# Designing a minibinder for an Arc-like DNA binding domain-containing protein from Chloroflexota

Target sequence: MALQTVTLRLPDLIYRQIERSARRMRRSVEDELVVVVSSALPTLEDLPADIVDDLAQLAYLTDAELWQAARSALSRRDSERMQALLLKRQCEELSTAEEREAKRLAYRSDRTMLVRAQAAVLLKDRGHDISSLRPTLAAA

Starting binder: SALERLVEILERHLPDPAIAESLASRLAELAGPPGDSEYSLAEVFELFPDDFRSSFPSIEELEEFYEELREEEQ

Folding the sequences together gives this model.
């Protein structure tokens, strides 16, 4: 695994929390920071780079942009095609080409859901009420 | 736990287990801690109904998933 060097400026409060944890765990602040970040993002280290980039960019969005991201959806065409493939698979085998298409659509769907979920997390962290994202069942 | 169950189900339907775990973790964060949560995991799961419906192979499996989440949060 290749190492990258970054330079950070941390708020004093955050630095002290990491310093306290590092002392408790008997390692350097630098090592503790790597552990904390790695523990907080274990799935991001395993995620495809395009997804990691998408998720990282959400933190820089305005609230209005985050609401748009949280309400984004897979296109109607892709959603309908994915559903058709899933239904077909219940009754028959998909061709090799259809399996590849289903995997691509599933990936795009999953990427969309991750972006929406992360945008919702960020909005909640910023103090917004995310209940408006709820499907509202019949009222929306 | 409901989180572990969510991860298991999503891993069956998604090509990448890392994506499944990441998604499940974020859904659990939206729901909050058990017993203190403003939302159940089932309610959080329903925040994105069309996308999640498309990720499951059948309506029956989706319904079973909702029941398992409700039971885990009891």
């Amino acid at each position: 695994m290749a190492l990258q060097t970054v330079t950070l400026r941390l708020p004093d409060l955050i630095y002290r929390q990491i310093e306290r944890s590092a002392r408790r765990m008997r390692r350097s602040v630098e090592d503790e920071l790597v552990v904390v970040v790695s523990s907080a993002l274990p799935t991001l280290e395993d995620l495809p780079a395009d997804i990691v980039d998408d998720l990282a960019q959400l933190a820089y969005l305005t609230d209005a942009e985050l609401w748009q991201a949280a309400r984004s959806a897979l296109s109607r065409r892709d959603s309908e095609r994915m559903q058709a493939l899933l239904l077909k698979r219940q009754c028959e085998e998909l061709s090799t080409a259809e399996e590849r298409e289903a995997k691509r659509l599933a990936y795009r769907s999953d990427r969309t859901m991750l972006v929406r979920a992360q945008a919702a997390v960020l909005l909640k962290d910023r103090g917004h009420d995310i209940s408006s994202l709820r499907p509202t069942l019949a009222a929306a | 736990s409901a989180l572990e169950r969510l991860v298991e189900i999503l891993e069956r339907h998604l090509p990448d287990p890392a994506i499944a775990e990441s998604l499940a973790s974020r859904l659990a964060e939206l729901a909050g801690p058990p017993g203190d949560s403003e939302y159940s995991l089932a309610e959080v799961f329903e925040l994105f109904p069309d996308d999640f419906r498309s990720s499951f192979p059948s309506i029956e499996e989706l319904e079973e998933f909702y029941e398992e989440l409700r039971e885990e949060e009891q």

All structures and binding effects here are computed estimates, untested by experiment.

## Trial 1

Do the binder mutations I19->V/L47->M/S55->R leave predicted binding unchanged?

Result: No, it goes up, and this variant becomes the template, the best design so far and the base for further mutations. In helix 4, R55 replaces a marginal serine, hydrogen-bonding to target S109 and forming a salt bridge with D110. M47 in helix 3 keeps target L133 and R134 and adds I130, while V19 retains the isoleucine's contacts. The longer reach at 47 and 55 may outweigh binder D51's lost salt bridge to target R116.

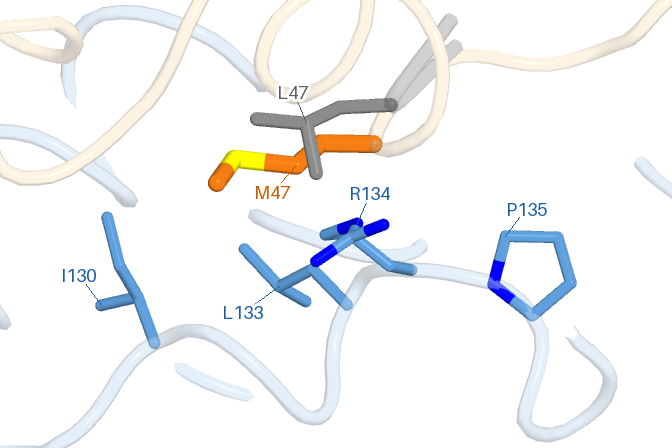
L47->M beside target I130, L133, R134 and P135, with the old side chain gray, the new one orange and the target blue. Throughout, dashed lines are the polar contacts of just the one model drawn; a bond that most other predictions lack is treated as absent in the text.

## Trial 2

Is the P49->I/F52->L variant predicted to strengthen or weaken binding?

Result: Neither; predicted binding stays about the same, and the template stands. In helix 4, P49 rests on target M113 and R116, whereas I49 only grazes P135 and L137 as the binder shifts. L52 meets target M113 as phenylalanine does, suggesting that an aromatic ring is dispensable there.

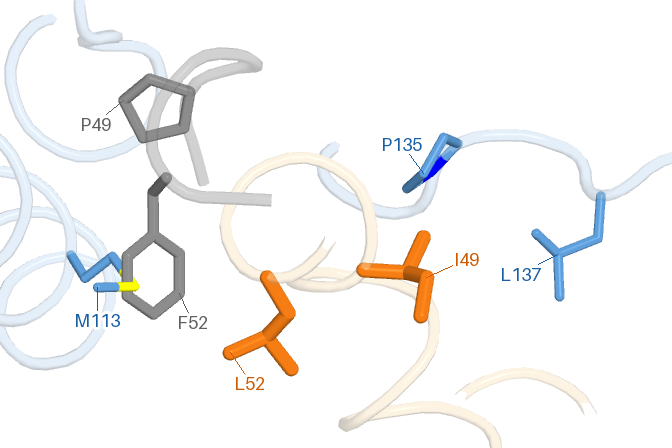
P49->I/F52->L near target M113, P135 and L137, with the old binder overlaid on the new pose.

## Trial 3

Is E43->W/F48->Y bad news for predicted binding?

Result: Yes, it suffers badly, so the template stays. W43 in helix 3 lies against target I130, S131 and R134 but cannot keep glutamate's salt bridge to R134. In the following loop, Y48 hydrogen-bonds to the backbone of target R116 but gives up phenylalanine's packing on M113 and A117. Either loss could matter.

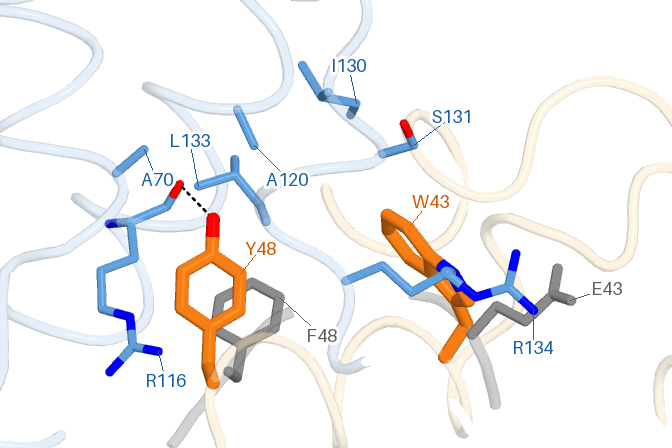
E43->W/F48->Y with target R116, I130, S131 and R134.

## Trial 4

Does M47->D/D51->E leave predicted binding unchanged?

Result: No, it falls sharply, and both mutations are dropped. The variant has no reliable placement on the target. Aspartate probably suits the greasy site at target I130 and L133 poorly, while lengthening D51 in helix 4 may disturb its hydrogen bond to target S79.

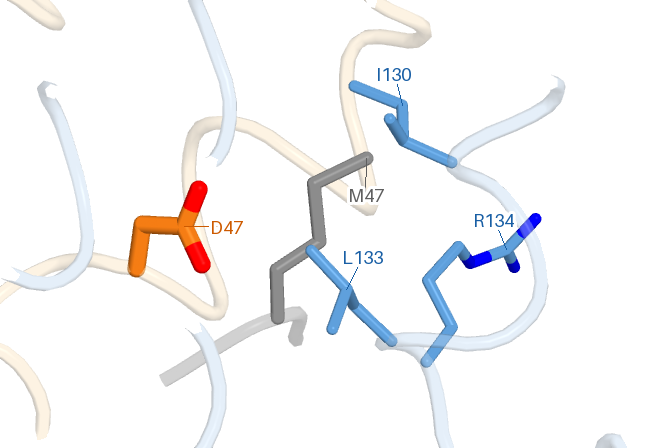
M47->D overlaid on the template's pose, near target I130, L133 and R134.

## Trial 5

Is E21->R/F52->L predicted to strengthen or weaken binding?

Result: It is predicted to strengthen it, and this variant becomes the template. In helix 2, E21 has no lasting target contact, but R21 forms a salt bridge with target D46. L52 loses steady contact with target M113. The new charge pair is a plausible cause, though neither mutation is tested alone.

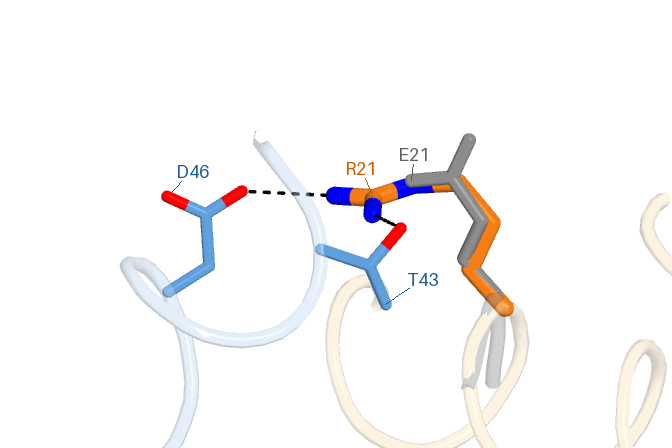
E21->R beside target T43 and D46.

## Trial 6

Is L27->E/F48->T bad news for predicted binding?

Result: Yes, it drops steeply, and the template is kept. No dependable complex emerges. Threonine is probably too small to replace F48 against target R116 and A117. L27 in helix 2 only brushes target A117, so a charge there might instead upset the binder's own packing.

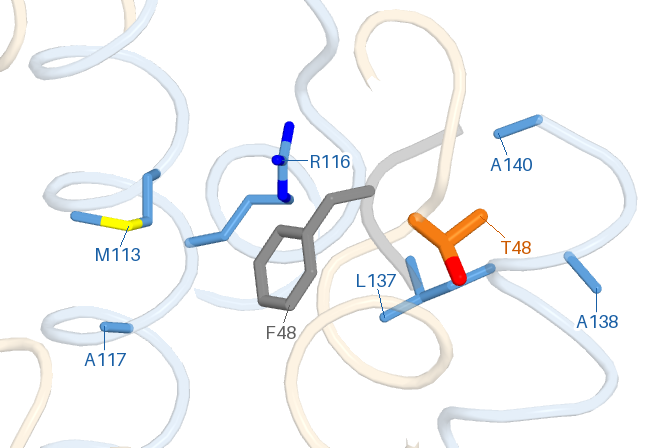
F48->T with target M113, R116 and A117.

## Trial 7

Does V19->L/S22->L/Y39->W leave predicted binding unchanged?

Result: No, it goes far down, and none of these is kept. In the template's helix 2, V19 sits against target D110 and L114, and S22 against target L47. Loop residue Y39 packs on target I130 and S131 and hydrogen-bonds to the S131 backbone. Each replacement is larger, so crowding could explain why the variant's position is uncertain.

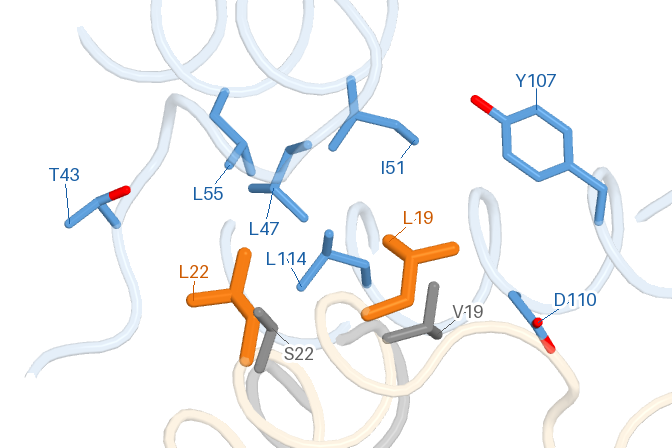
V19->L/S22->L near target L47, D110 and L114.

## Trial 8

Is G32->I/E46->K predicted to strengthen or weaken binding?

Result: It is predicted to weaken it greatly, so the template holds. The variant finds no convincing pose. Lysine reverses the charge of E46 in helix 3, likely turning attraction to target R134 into repulsion. G32 hardly meets target K124, but isoleucine may strain its loop.

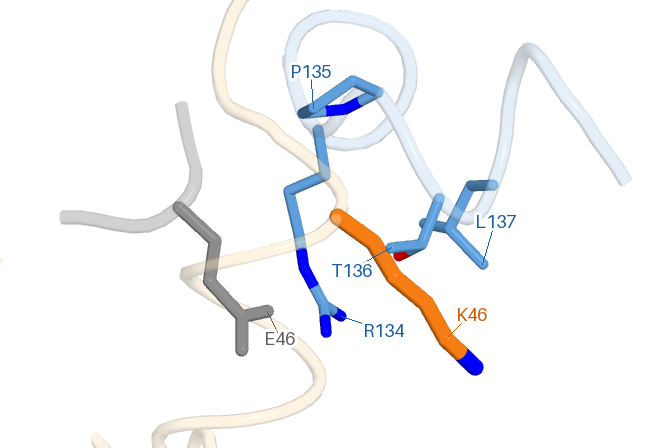
E46->K overlaid on the template's pose, near target R134 and P135.

## Trial 9

Is L14->Y/L30->V bad news for predicted binding?

Result: No, good news: it rises greatly, making this the template. Loop residue L14 only skims target D110, whereas Y14 packs against M113. V30 in helix 2 lets go of target I130 but keeps A120, V121 and a backbone hydrogen bond to K124. Binder F48 also regains target M113, so better coverage of that methionine may contribute.

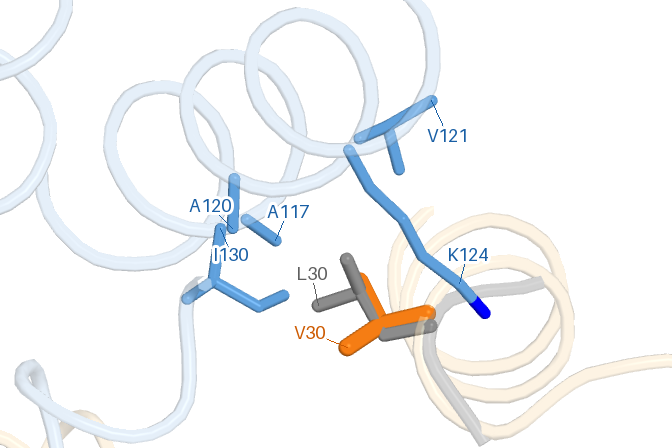
L30->V among target A120, V121, K124 and I130.

## Trial 10

Does Y39->S/E43->F leave predicted binding unchanged?

Result: No, it declines heavily, and the template remains. S39 loses tyrosine's grip on target I130 and S131, probably because it is too short. F43 still touches target R134, but without the salt bridge. Binder E38 also loses its salt bridge to target K124.

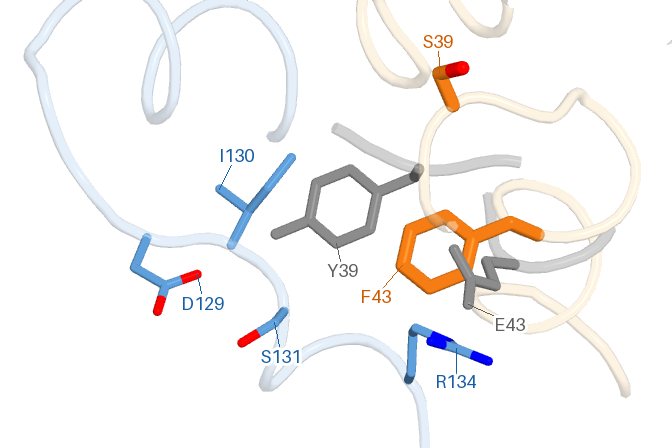
Y39->S/E43->F with target I130, S131 and R134.

## Trial 11

Is A31->G/E46->K predicted to strengthen or weaken binding?

Result: It is predicted to weaken it severely, so both mutations are discarded. The binder cannot be placed reliably. A31 makes little contact with target K124, though glycine could loosen helix 2. A second setback with K46 supports, without proving, a need for negative charge opposite target R134.

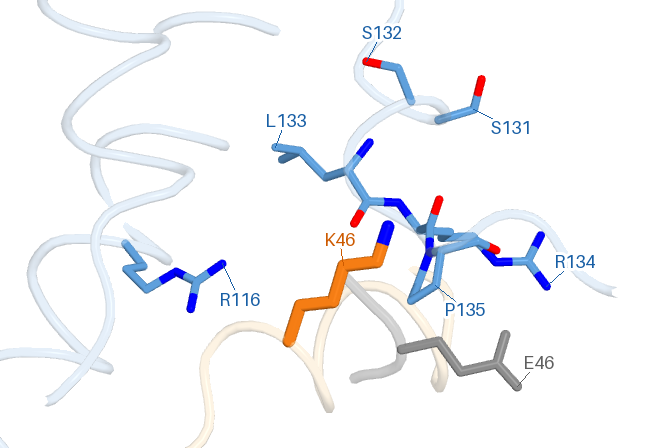
E46->K overlaid on the template's pose, beside target L133, R134 and P135.

## Trial 12

Is E29->V/A31->V bad news for predicted binding?

Result: Yes, it suffers greatly, and the template is retained. Valine removes E29's like-charge approach to target D125, but the packing on V121 and backbone hydrogen bond to K124 go too. The binder moves, and neither valine holds a steady contact. Valine's low helix propensity may unsettle the end of helix 2.

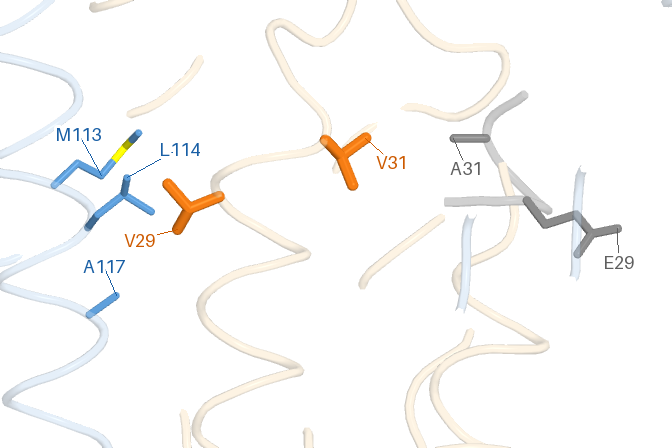
E29->V/A31->V with target M113, L114 and A117, the old binder overlaid on the new pose.

## Trial 13

Does R26->T/F48->R/D51->Y leave predicted binding unchanged?

Result: No, it plunges, and the template stays. With no trustworthy pose, the causes can only be inferred. Threonine may be too short for R26's hydrogen bond from helix 2 to target Q118. Arginine brings charge to F48's largely nonpolar site, and tyrosine cannot form the salt bridge that D51 again makes with target R116.

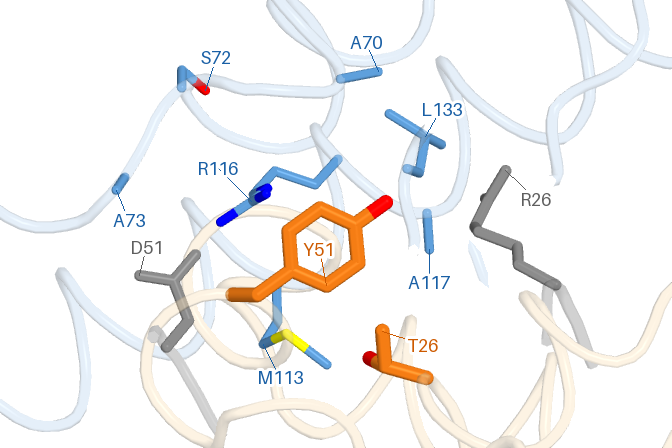
R26->T/D51->Y overlaid on the template's pose, with target M113, R116 and A117.

## Trial 14

Is F48->W/R55->Q predicted to strengthen or weaken binding?

Result: It is predicted to weaken it drastically, so neither is adopted. The modelled placement is unreliable. R55 packs on target M82, hydrogen-bonds to S109 and the A106 backbone, and pairs with D110, a charge pairing that glutamine cannot supply. Tryptophan may also fit F48's site less well.

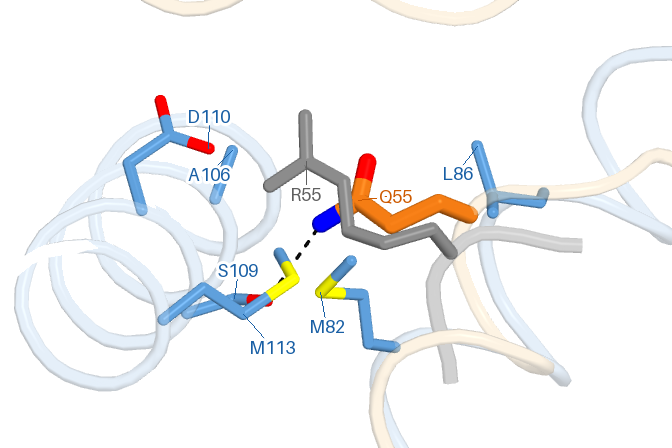
R55->Q among target M82, A106, S109 and D110.

## Trial 15

Is E43->Y/F48->Y bad news for predicted binding?

Result: Yes, it falls a long way, and the template stands. Y43 gains a hydrogen bond to the backbone of target I130 but forfeits the R134 salt bridge. Y48 hydrogen-bonds to the backbone of target R116 and A117 while losing M113 and A120. The new hydrogen bonds apparently do not repay those losses.

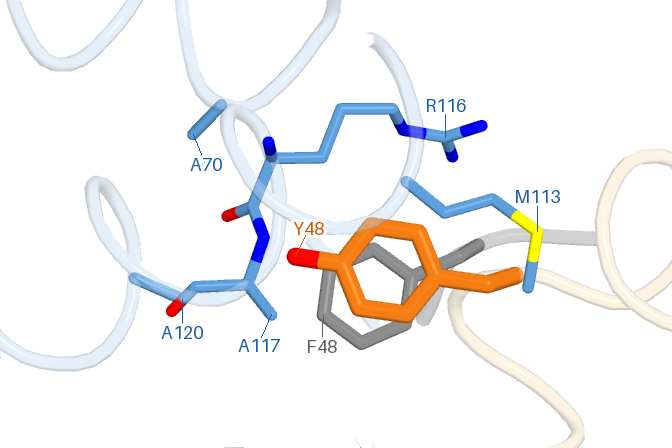
F48->Y with target M113, R116, A117 and A120.

## Trial 16

Does F48->W/R53->Y leave predicted binding unchanged?

Result: No, it goes down sharply, and the template is kept. W48 preserves phenylalanine's packing partners and adds a hydrogen bond to the backbone of target A70. In helix 4, Y53 makes a backbone hydrogen bond to target Q83, which arginine scarcely reaches. Binder R55 loses its packing on target S109, but the contacts do not explain so large a drop.

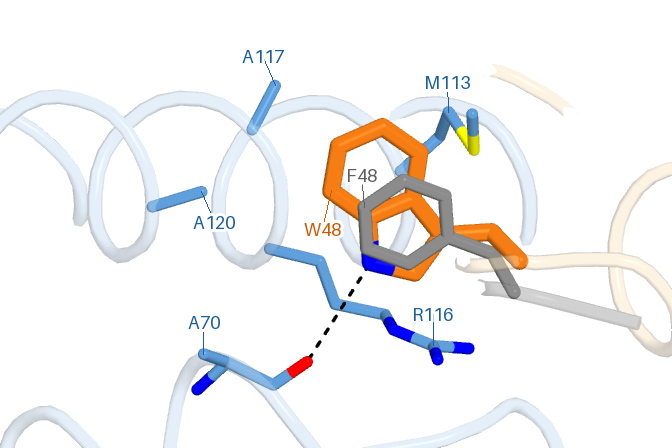
F48->W with target A70, M113, R116, A117 and A120.

## The best design

The trial 9 design is best overall, with a confidently modelled interface and far stronger predicted binding than the start. It carries L14->Y/I19->V/E21->R/L30->V/L47->M/F52->L/S55->R.

Final binder: SALERLVEILERHYPDPAVARSLASRLAEVAGPPGDSEYSLAEVFEMFPDDLRSRFPSIEELEEFYEELREEEQ

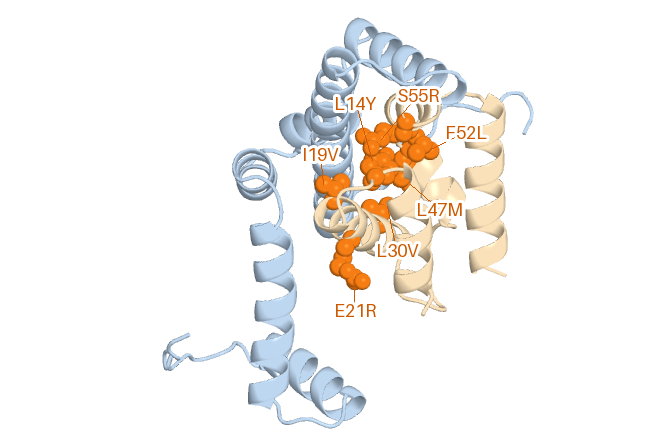
The final complex, with the target pale blue, the binder pale orange and side chains that differ from the start as orange spheres.

## What this target wants

Mutations always come in groups here, so single-position preferences are inferences. The predictions favor nonpolar cover for the target helix spanning M113 to V121, supplied by binder Y14, V19, L23, V30 and especially F48. Every variant replacing F48 fares far worse. Binder Y39 and M47 extend the packing to target I130 and L133.

Around this core, the predictions favor complementary charges: binder E43 and E46 for target R134, D51 for R116, E38 for K124, and R55 for D110. Binder R26 adds a hydrogen bond to target Q118. R21 accompanies a predicted gain, though its bridge to target D46 is not among the final contacts.

The predictions disfavor aromatics at binder position 43, lysine at 46, aspartate at 47, combined enlargement of 19, 22 and 39, and trading established packing or salt bridges for extra hydrogen bonds.